# Fitting a minibinder to a bacterial phosphoesterase

How do you hold on to a surface where greasy side chains lie right beside charged and polar ones? That is the problem at this site on a bacterial phosphoesterase, where a binder has to cover hydrophobic patches while finding partners for the polar groups it displaces from water.

The target sequence is: MRAMLVGVISDTHGHQPAVAKALRLLAARRVDCVVHCGDVDDVSTMQLFAGTPLHLVLGNCDPPLHRLRPVAEEIGIHLHGRFGHLELGGSRLAFLHGDDPRRLDYTIRSGAYDVVLHGHTHLRRCVLIGSTCVVNPGALVRVAQPTVALLHLPSRHVEFLDVPIS

We start from this 68-residue minibinder: MRIRVEDDSEVDVEALLEAVNAFPSRPFRISPREARAFRRWLERLRREGRRVTLREVLRAMRRIRRAR

Folding the sequences together gives this model.
């Protein structure tokens, strides 16, 4: 079982300066990968993740998958469509945007995952439901305090990092 | 500086350059000299009123890195 550090970001909504600051914070913590839980909003913002070990799911504000897939391949990020899952160091992760609340609830309560990552509400969340840790990193726009999260595996310890808006 | 790309979205050049330098071991990391060359290229395109594709932006960044 290998210790892993996962950056979690969501609901960036085209705010390119905030994305850049968030990535610097996550890189400074030497995360092993980054999960973006959706609502990147446009192709030009997605390109800021070039060079990031990124796993991205699509939210309700994102362009359709067929428009984004060629770009994701060009910049070397992992585009998972509307639902993604990974096994990292023996921990099972699911990630989805959360704009389908029935699918989110089913995913959380299925017992299939150690951690479920989501976005959509722009509200930070870190709770245990059954045996599943549920995390929302918050958002970079339309919130009092923009945040990202760090997820420690296998412990499932979560830290929220404030992203400074200049 | 912002430049419009093919899908009518805009690229914030300073945010892009900052973001690609966040993870120093990645292929898009560029030096300050390379960033200045990239900005000059984008300034020229903006003055000419050209739209560019995202692919062209990424290729230009890679090309500038090779040339330096």
């Amino acid at each position: 079982m290998r210790a892993m550090l996962v950056g979690v970001i969501s609901d960036t909504h085209g705010h390119q300066p905030a994305v850049a600051k968030a990535l610097r914070l996550l890189a400074a913590r030497r995360v092993d990968c980054v999960v973006h839980c959706g609502d990147v909003d446009d192709v030009s913002t997605m390109q800021l993740f070039a060079g990031t070990p990124l796993h991205l799911v699509l939210g309700n504000c994102d362009p359709p998958l067929h428009r984004l897939r060629p770009v994701a391949e060009e910049i070397g990020i992992h585009l998972h469509g509307r639902f993604g899952h990974l096994e990292l160091g023996g921990s099972r992760l699911a990630f989805l945007h959360g704009d389908d609340p029935r699918r989110l609830d089913y995913t959380i309560r299925s017992g299939a995952y150690d951690v479920v990552l989501h976005g959509h509400t722009h509200l930070r969340r870190c709770v245990l439901i059954g045996s599943t840790c549920v995390v929302n990193p918050g958002a970079l726009v339309r919130v009092a305090q923009p945040t990202v999260a760090l997820l420690h595996l296998p412990s499932r310890h979560v830290e929220f990092l404030d992203v400074p808006i200049s | 500086m912002r430049i419009r790309v093919e899908d009518d979205s805009e690229v914030d050049v300073e945010a892009l350059l900052e973001a690609v330098n966040a993870f120093p071991s990645r292929p898009f990391r560029i030096s300050p000299r390379e960033a200045r060359a990239f900005r000059r290229w984008l300034e020229r395109l903006r003055r000419e009123g050209r739209r560019v594709t995202l692919r062209e932006v990424l290729r230009a960044m890679r090309r500038i890195r090779r040339a330096r």

Every structure and effect we discuss comes from a prediction model, with no binding experiment behind it. Each mutant is made from the incumbent, our best design so far, and compared with it. All edits are on the binder.

## L54A

L54, in the binder's third helix, rests against target V43, Q47 and V71. Trimming it to alanine is predicted to improve binding, so this mutant becomes the incumbent.

A54 touches only Q47 of that trio, while binder D7 and S9 gain hydrogen bonds to the target backbone at V43 and S44. The smaller side chain probably lets the binder settle closer.

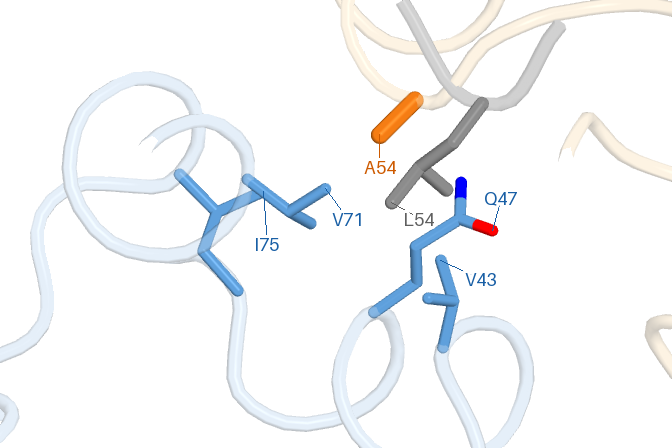
L54A beside target V43, Q47, V71 and I75, with the old side chain gray, the new one orange and target residues blue. Dashes in these pictures mark polar contacts in a single prediction; the text goes by what most predictions agree on, which may be fewer bonds.

## P27V and L58Y

Loop residue P27 has no lasting contact, and L58, in helix 3, lies against target E74 and I75. Changing both brings a large predicted gain and a new incumbent.

The binder shifts, giving up those two new hydrogen bonds. V27 finds no steady partner, but Y58 spans target P70, V71 and E74, and binder F28 reaches target T52 and P53. A broad ring may suit this helix face, or removing proline may free the loop; we cannot separate the two.

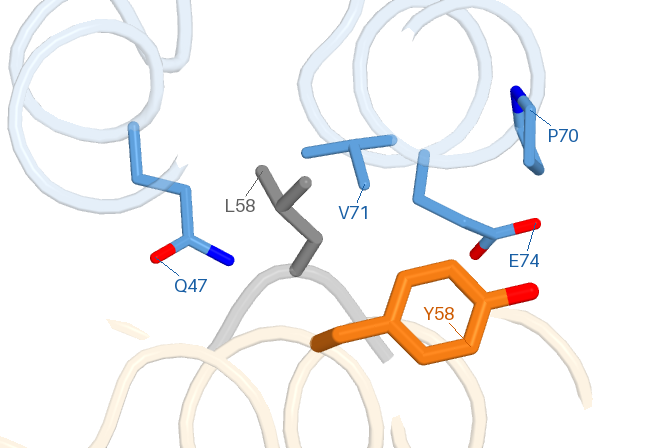
L58Y near target Q47, P70, V71 and E74, with the old binder superposed on the new pose.

## I30M and A54M

In the loop, I30 touches target G51. A54 now sits against target V43 and S44, with a backbone hydrogen bond to Q47. With methionine at both positions, predicted affinity decreases sharply, and the incumbent stays.

M30 slips away from the target. M54 touches all three neighbors but lacks the hydrogen bond. Crowding at 54 would fit what we saw with leucine, though either edit could be responsible.

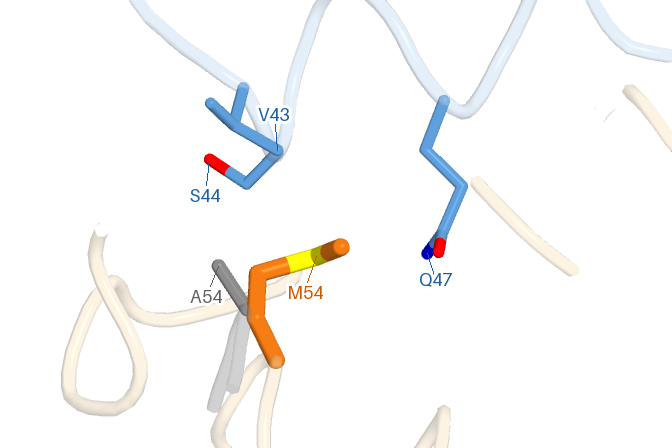
A54M with target V43, S44 and Q47.

## E18R and R29L

E18, in helix 1, touches target A20 and forms a salt bridge with target R24. Loop residue R29 lies along target G76, I77 and H78, hydrogen-bonding to the histidine. The mutant is predicted to bind far worse, and we drop it.

The model cannot place it reliably. Plausibly, R18 repels the target arginine, while L29 has no polar group to offer H78.

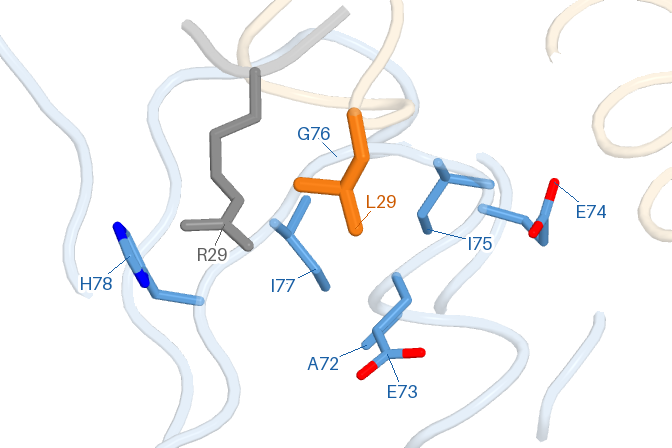
R29L by target G76, I77 and H78, with the mutant overlaid on the incumbent's pose.

## V11Y and A54T

Loop residue V11 leans on target S44, which A54 also touches, along with V43 and Q47. This pair is predicted to impair binding severely, leaving the incumbent in place.

The pose moves. Y11 hydrogen-bonds to Q47, T54 keeps only S44, and binder L16 and E18 lose target L48 and A20. Two larger side chains around S44 may pry the binder out of position.

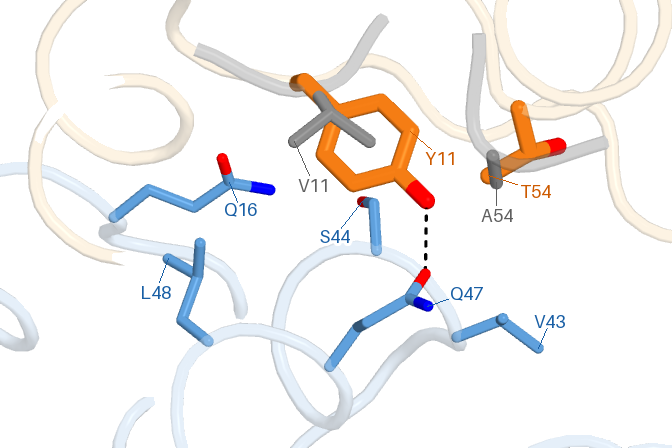
V11Y and A54T among target Q16, V43, S44, Q47 and L48.

## A54I and R62F

Here A54, seated on target V43, S44 and Q47, changes together with R62, which touches target E74 from helix 3. The result is a large predicted loss, and neither edit is kept.

No dependable pose emerges. We can only suspect that branched isoleucine is too bulky, or that phenylalanine is a poor replacement for a positive charge beside a glutamate.

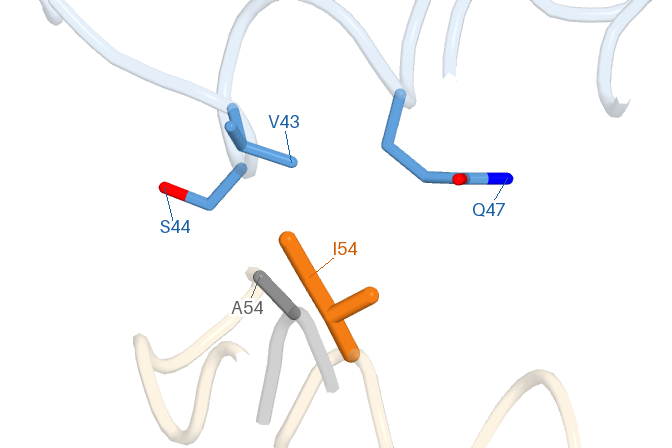
A54I next to target V43, S44 and Q47.

## A15W and A22Y

A15, in helix 1, touches target Q16, and A22, in the following loop, touches target R24. With rings at both, predicted affinity decreases steeply; the incumbent holds.

The binder's placement becomes uncertain. Both alanines face the same target helix, where there may be too little room for one or both rings.

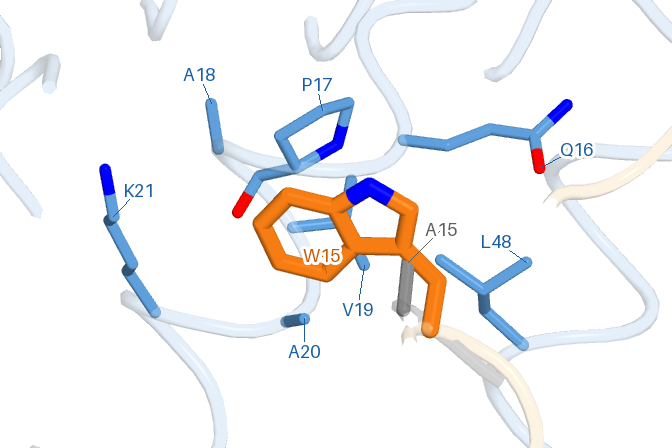
A15W near target Q16, P17, A20 and L48, with the mutant overlaid on the incumbent's pose.

## E10L and A54K

Loop residue E10 makes a backbone hydrogen bond to target Q16, and A54 makes one to Q47 while touching V43 and S44. This mutant is predicted to bind much worse and is set aside.

There is no trustworthy pose to inspect. Leucine could in principle keep a backbone bond, so suspicion falls on the long, charged lysine. Every enlargement of A54 so far has fared badly, though always alongside another edit.

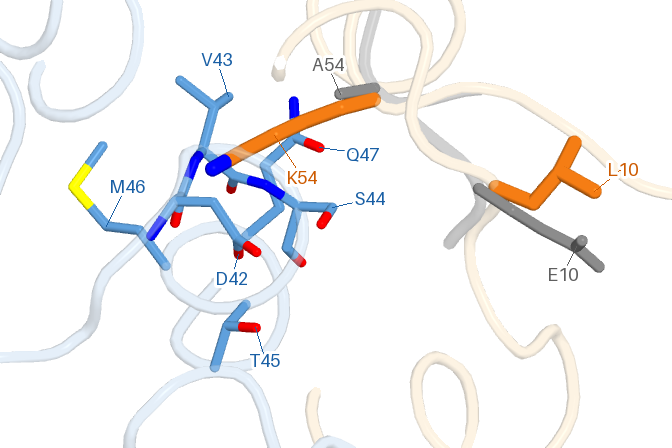
A54K and E10L, with target V43, S44 and Q47 drawn and the mutant overlaid on the incumbent's pose.

## R65K

From helix 3, R65 hydrogen-bonds to the backbone of target E73 and E74. Lysine is predicted to impair binding, so we keep arginine.

K65 holds no steady contact, and binder F28 loses target T52. Since the charge is unchanged, the likely difference is arginine's longer reach and its ability to donate hydrogen bonds from several nitrogens.

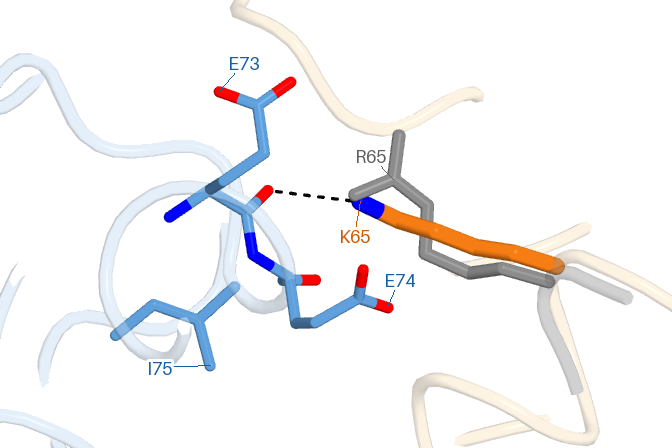
R65K beside target E73, E74 and I75.

## V27L and I30G

Both positions lie in the same loop, where V27 has no regular partner and I30 touches target G51. Predicted affinity increases, and this mutant takes over as the incumbent.

L27 reaches target A50, while G30 makes no lasting contact. Binder R26 settles on target G51 and P53 as F28 leaves T52, P53 and H78, and binder E10 adds a backbone bond to target S44. Leucine's reach and glycine's flexibility may together reseat the loop.

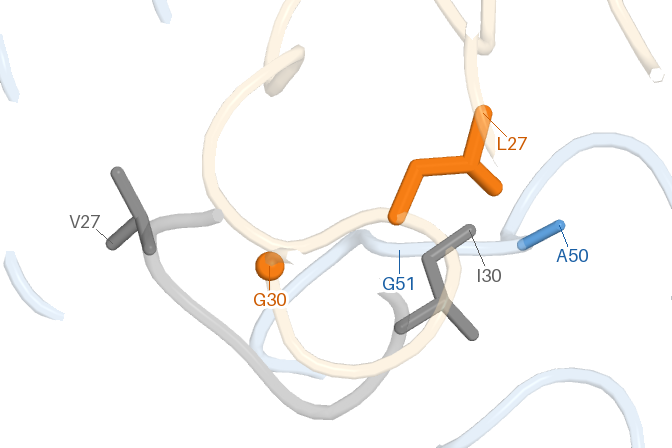
I30G and V27L near target A50 and G51, with the old binder superposed on the new pose.

## L16Y and F23Y

L16, in helix 1, touches target L48. Loop residue F23 nestles among target L23, A27, V31, T52 and P53. Two tyrosines give a predicted loss, and we stay with the incumbent.

Y16 actually adds contacts, including a hydrogen bond to the backbone of target Q47, but Y23 loses V31. A hydroxyl may be unwelcome in that largely nonpolar pocket, although the pair does not isolate it.

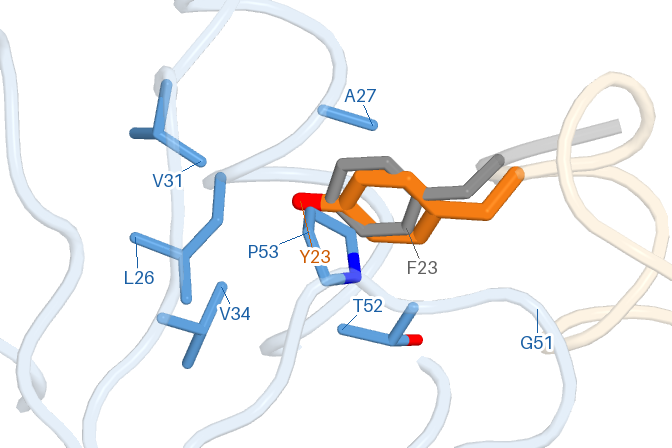
F23Y among target A27, V31, T52 and P53.

## I3F and S9E

In the N-terminal loop, I3 touches target P70 and S9 hydrogen-bonds to target S44. Predicted affinity is essentially unchanged, so the incumbent remains.

F3 loses hold of the proline. E9 bonds to the backbone of target V43 and S44, but sits close to the like charge of target D42. Gains and costs may cancel.

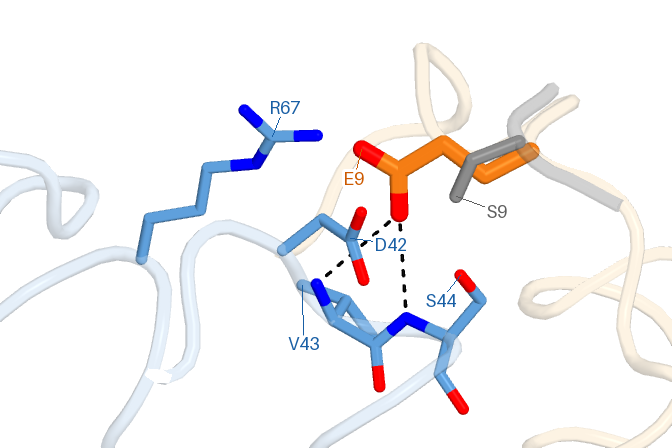
S9E with target D42, V43, S44 and R67.

## F23L

Now F23 changes alone, in its pocket of target L23, A27, V31, T52 and P53. The leucine mutant is predicted to bind worse and is not carried forward.

The new side chain reaches only A27 and T52, and binder A22 loses target L23. Being hydrophobic seems insufficient here: the pocket probably needs the breadth of the ring.

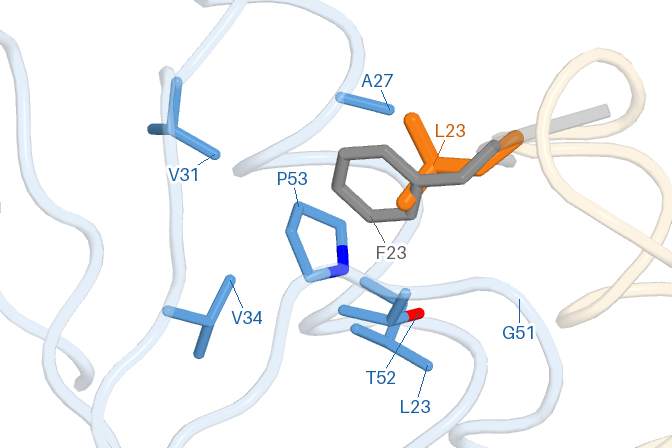
F23L among target L23, A27, V31, T52 and P53.

## E6I and A19M

Loop residue E6 has no persistent contact, while A19, in helix 1, fits against target A20 and L48. A heavy predicted loss follows, and both edits are discarded.

I6 picks up target V71 and M19 adds target L23. However, binder E18, A22 and F23 lose their packing against target R24, L23 and V31, respectively. Methionine may act as a wedge that lifts its neighbors, though E6I could contribute.

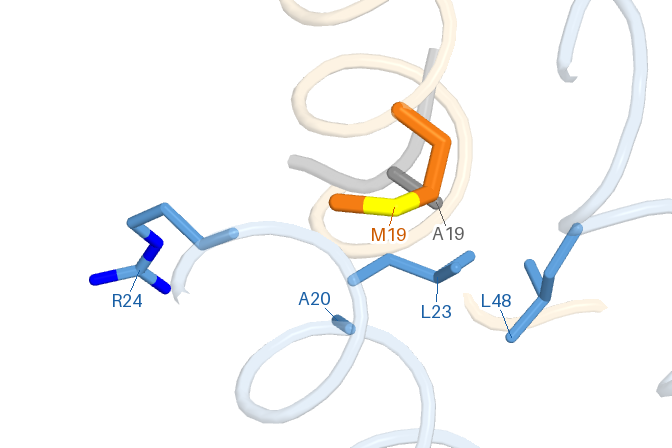
A19M beside target A20, L23, R24 and L48.

## Y58M

Y58, in helix 3, covers target V71 and E74. Methionine is predicted to bind about as well, and the incumbent keeps its tyrosine.

M58 touches the same two residues, although binder R62 loses a backbone hydrogen bond to E74. Apparently a long nonpolar side chain can do this job without a ring.

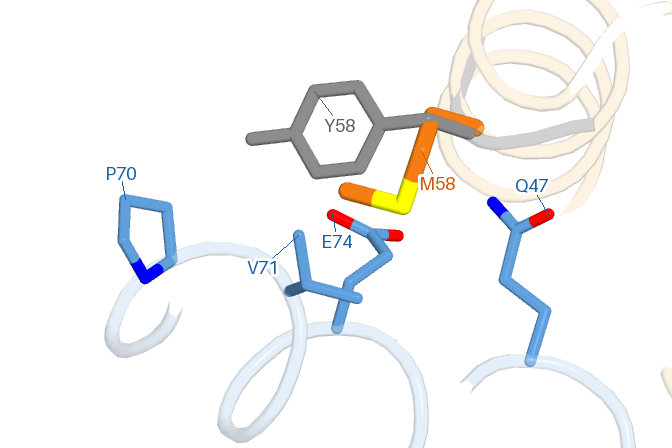
Y58M near target Q47, P70, V71 and E74.

## E10K and A22L

E10 bonds through its backbone to target Q16 and S44, and A22, in the loop after helix 1, touches target L23 and R24. The pair makes no appreciable difference to predicted affinity, so we keep the incumbent.

K10 retains both bonds, suggesting that its charge matters little. L22 adds target A27, but binder A19 and F23 lose target A20 and L23, which may offset the extra contact.

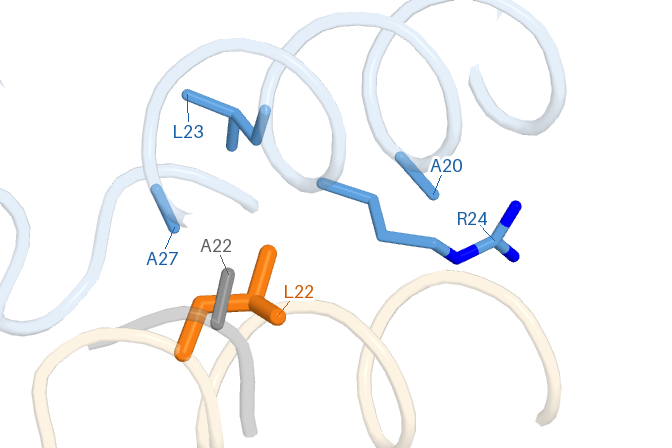
A22L with target A20, L23, R24 and A27.

## The resulting design

The best design is the V27L and I30G mutant, which differs from the start by P27L, I30G, L54A and L58Y. It is predicted to bind far better than the starting design, with a confidently modelled interface.

Its sequence is: MRIRVEDDSEVDVEALLEAVNAFPSRLFRGSPREARAFRRWLERLRREGRRVTAREVYRAMRRIRRAR

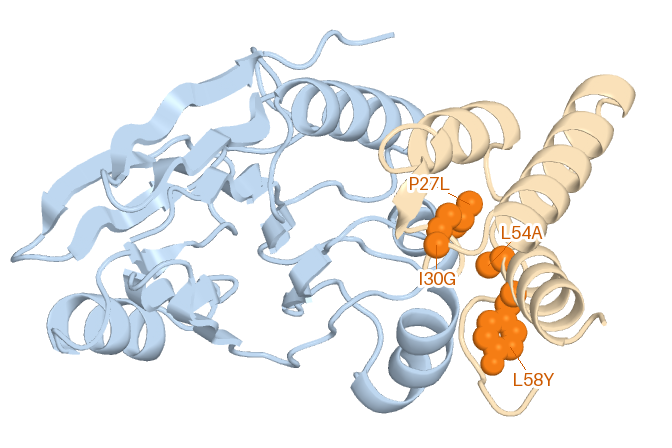
The whole complex, with the target pale blue, the binder pale orange and side chains that differ from the start as orange spheres.

## What this target asks of a binder

The predictions favor three features supported by single edits: alanine at binder position 54, close against target V43, S44 and Q47; phenylalanine at 23, filling the pocket around target V31; and arginine at 65, reaching the backbone at target E74. At 58, tyrosine and methionine cover target V71 about equally well.

Paired edits give more tentative support to leucine at 27 with glycine at 30, to alanines at 15 and 19, and to binder E18 and R62 facing the opposite charges of target R24 and E74. Position 10 appears to work through its backbone.

The predictions argue against bulk where the binder lies close to the target, a hydroxyl in the phenylalanine pocket, and broken charge pairs. Above all, they favor side chains that add a contact without pulling their neighbors away.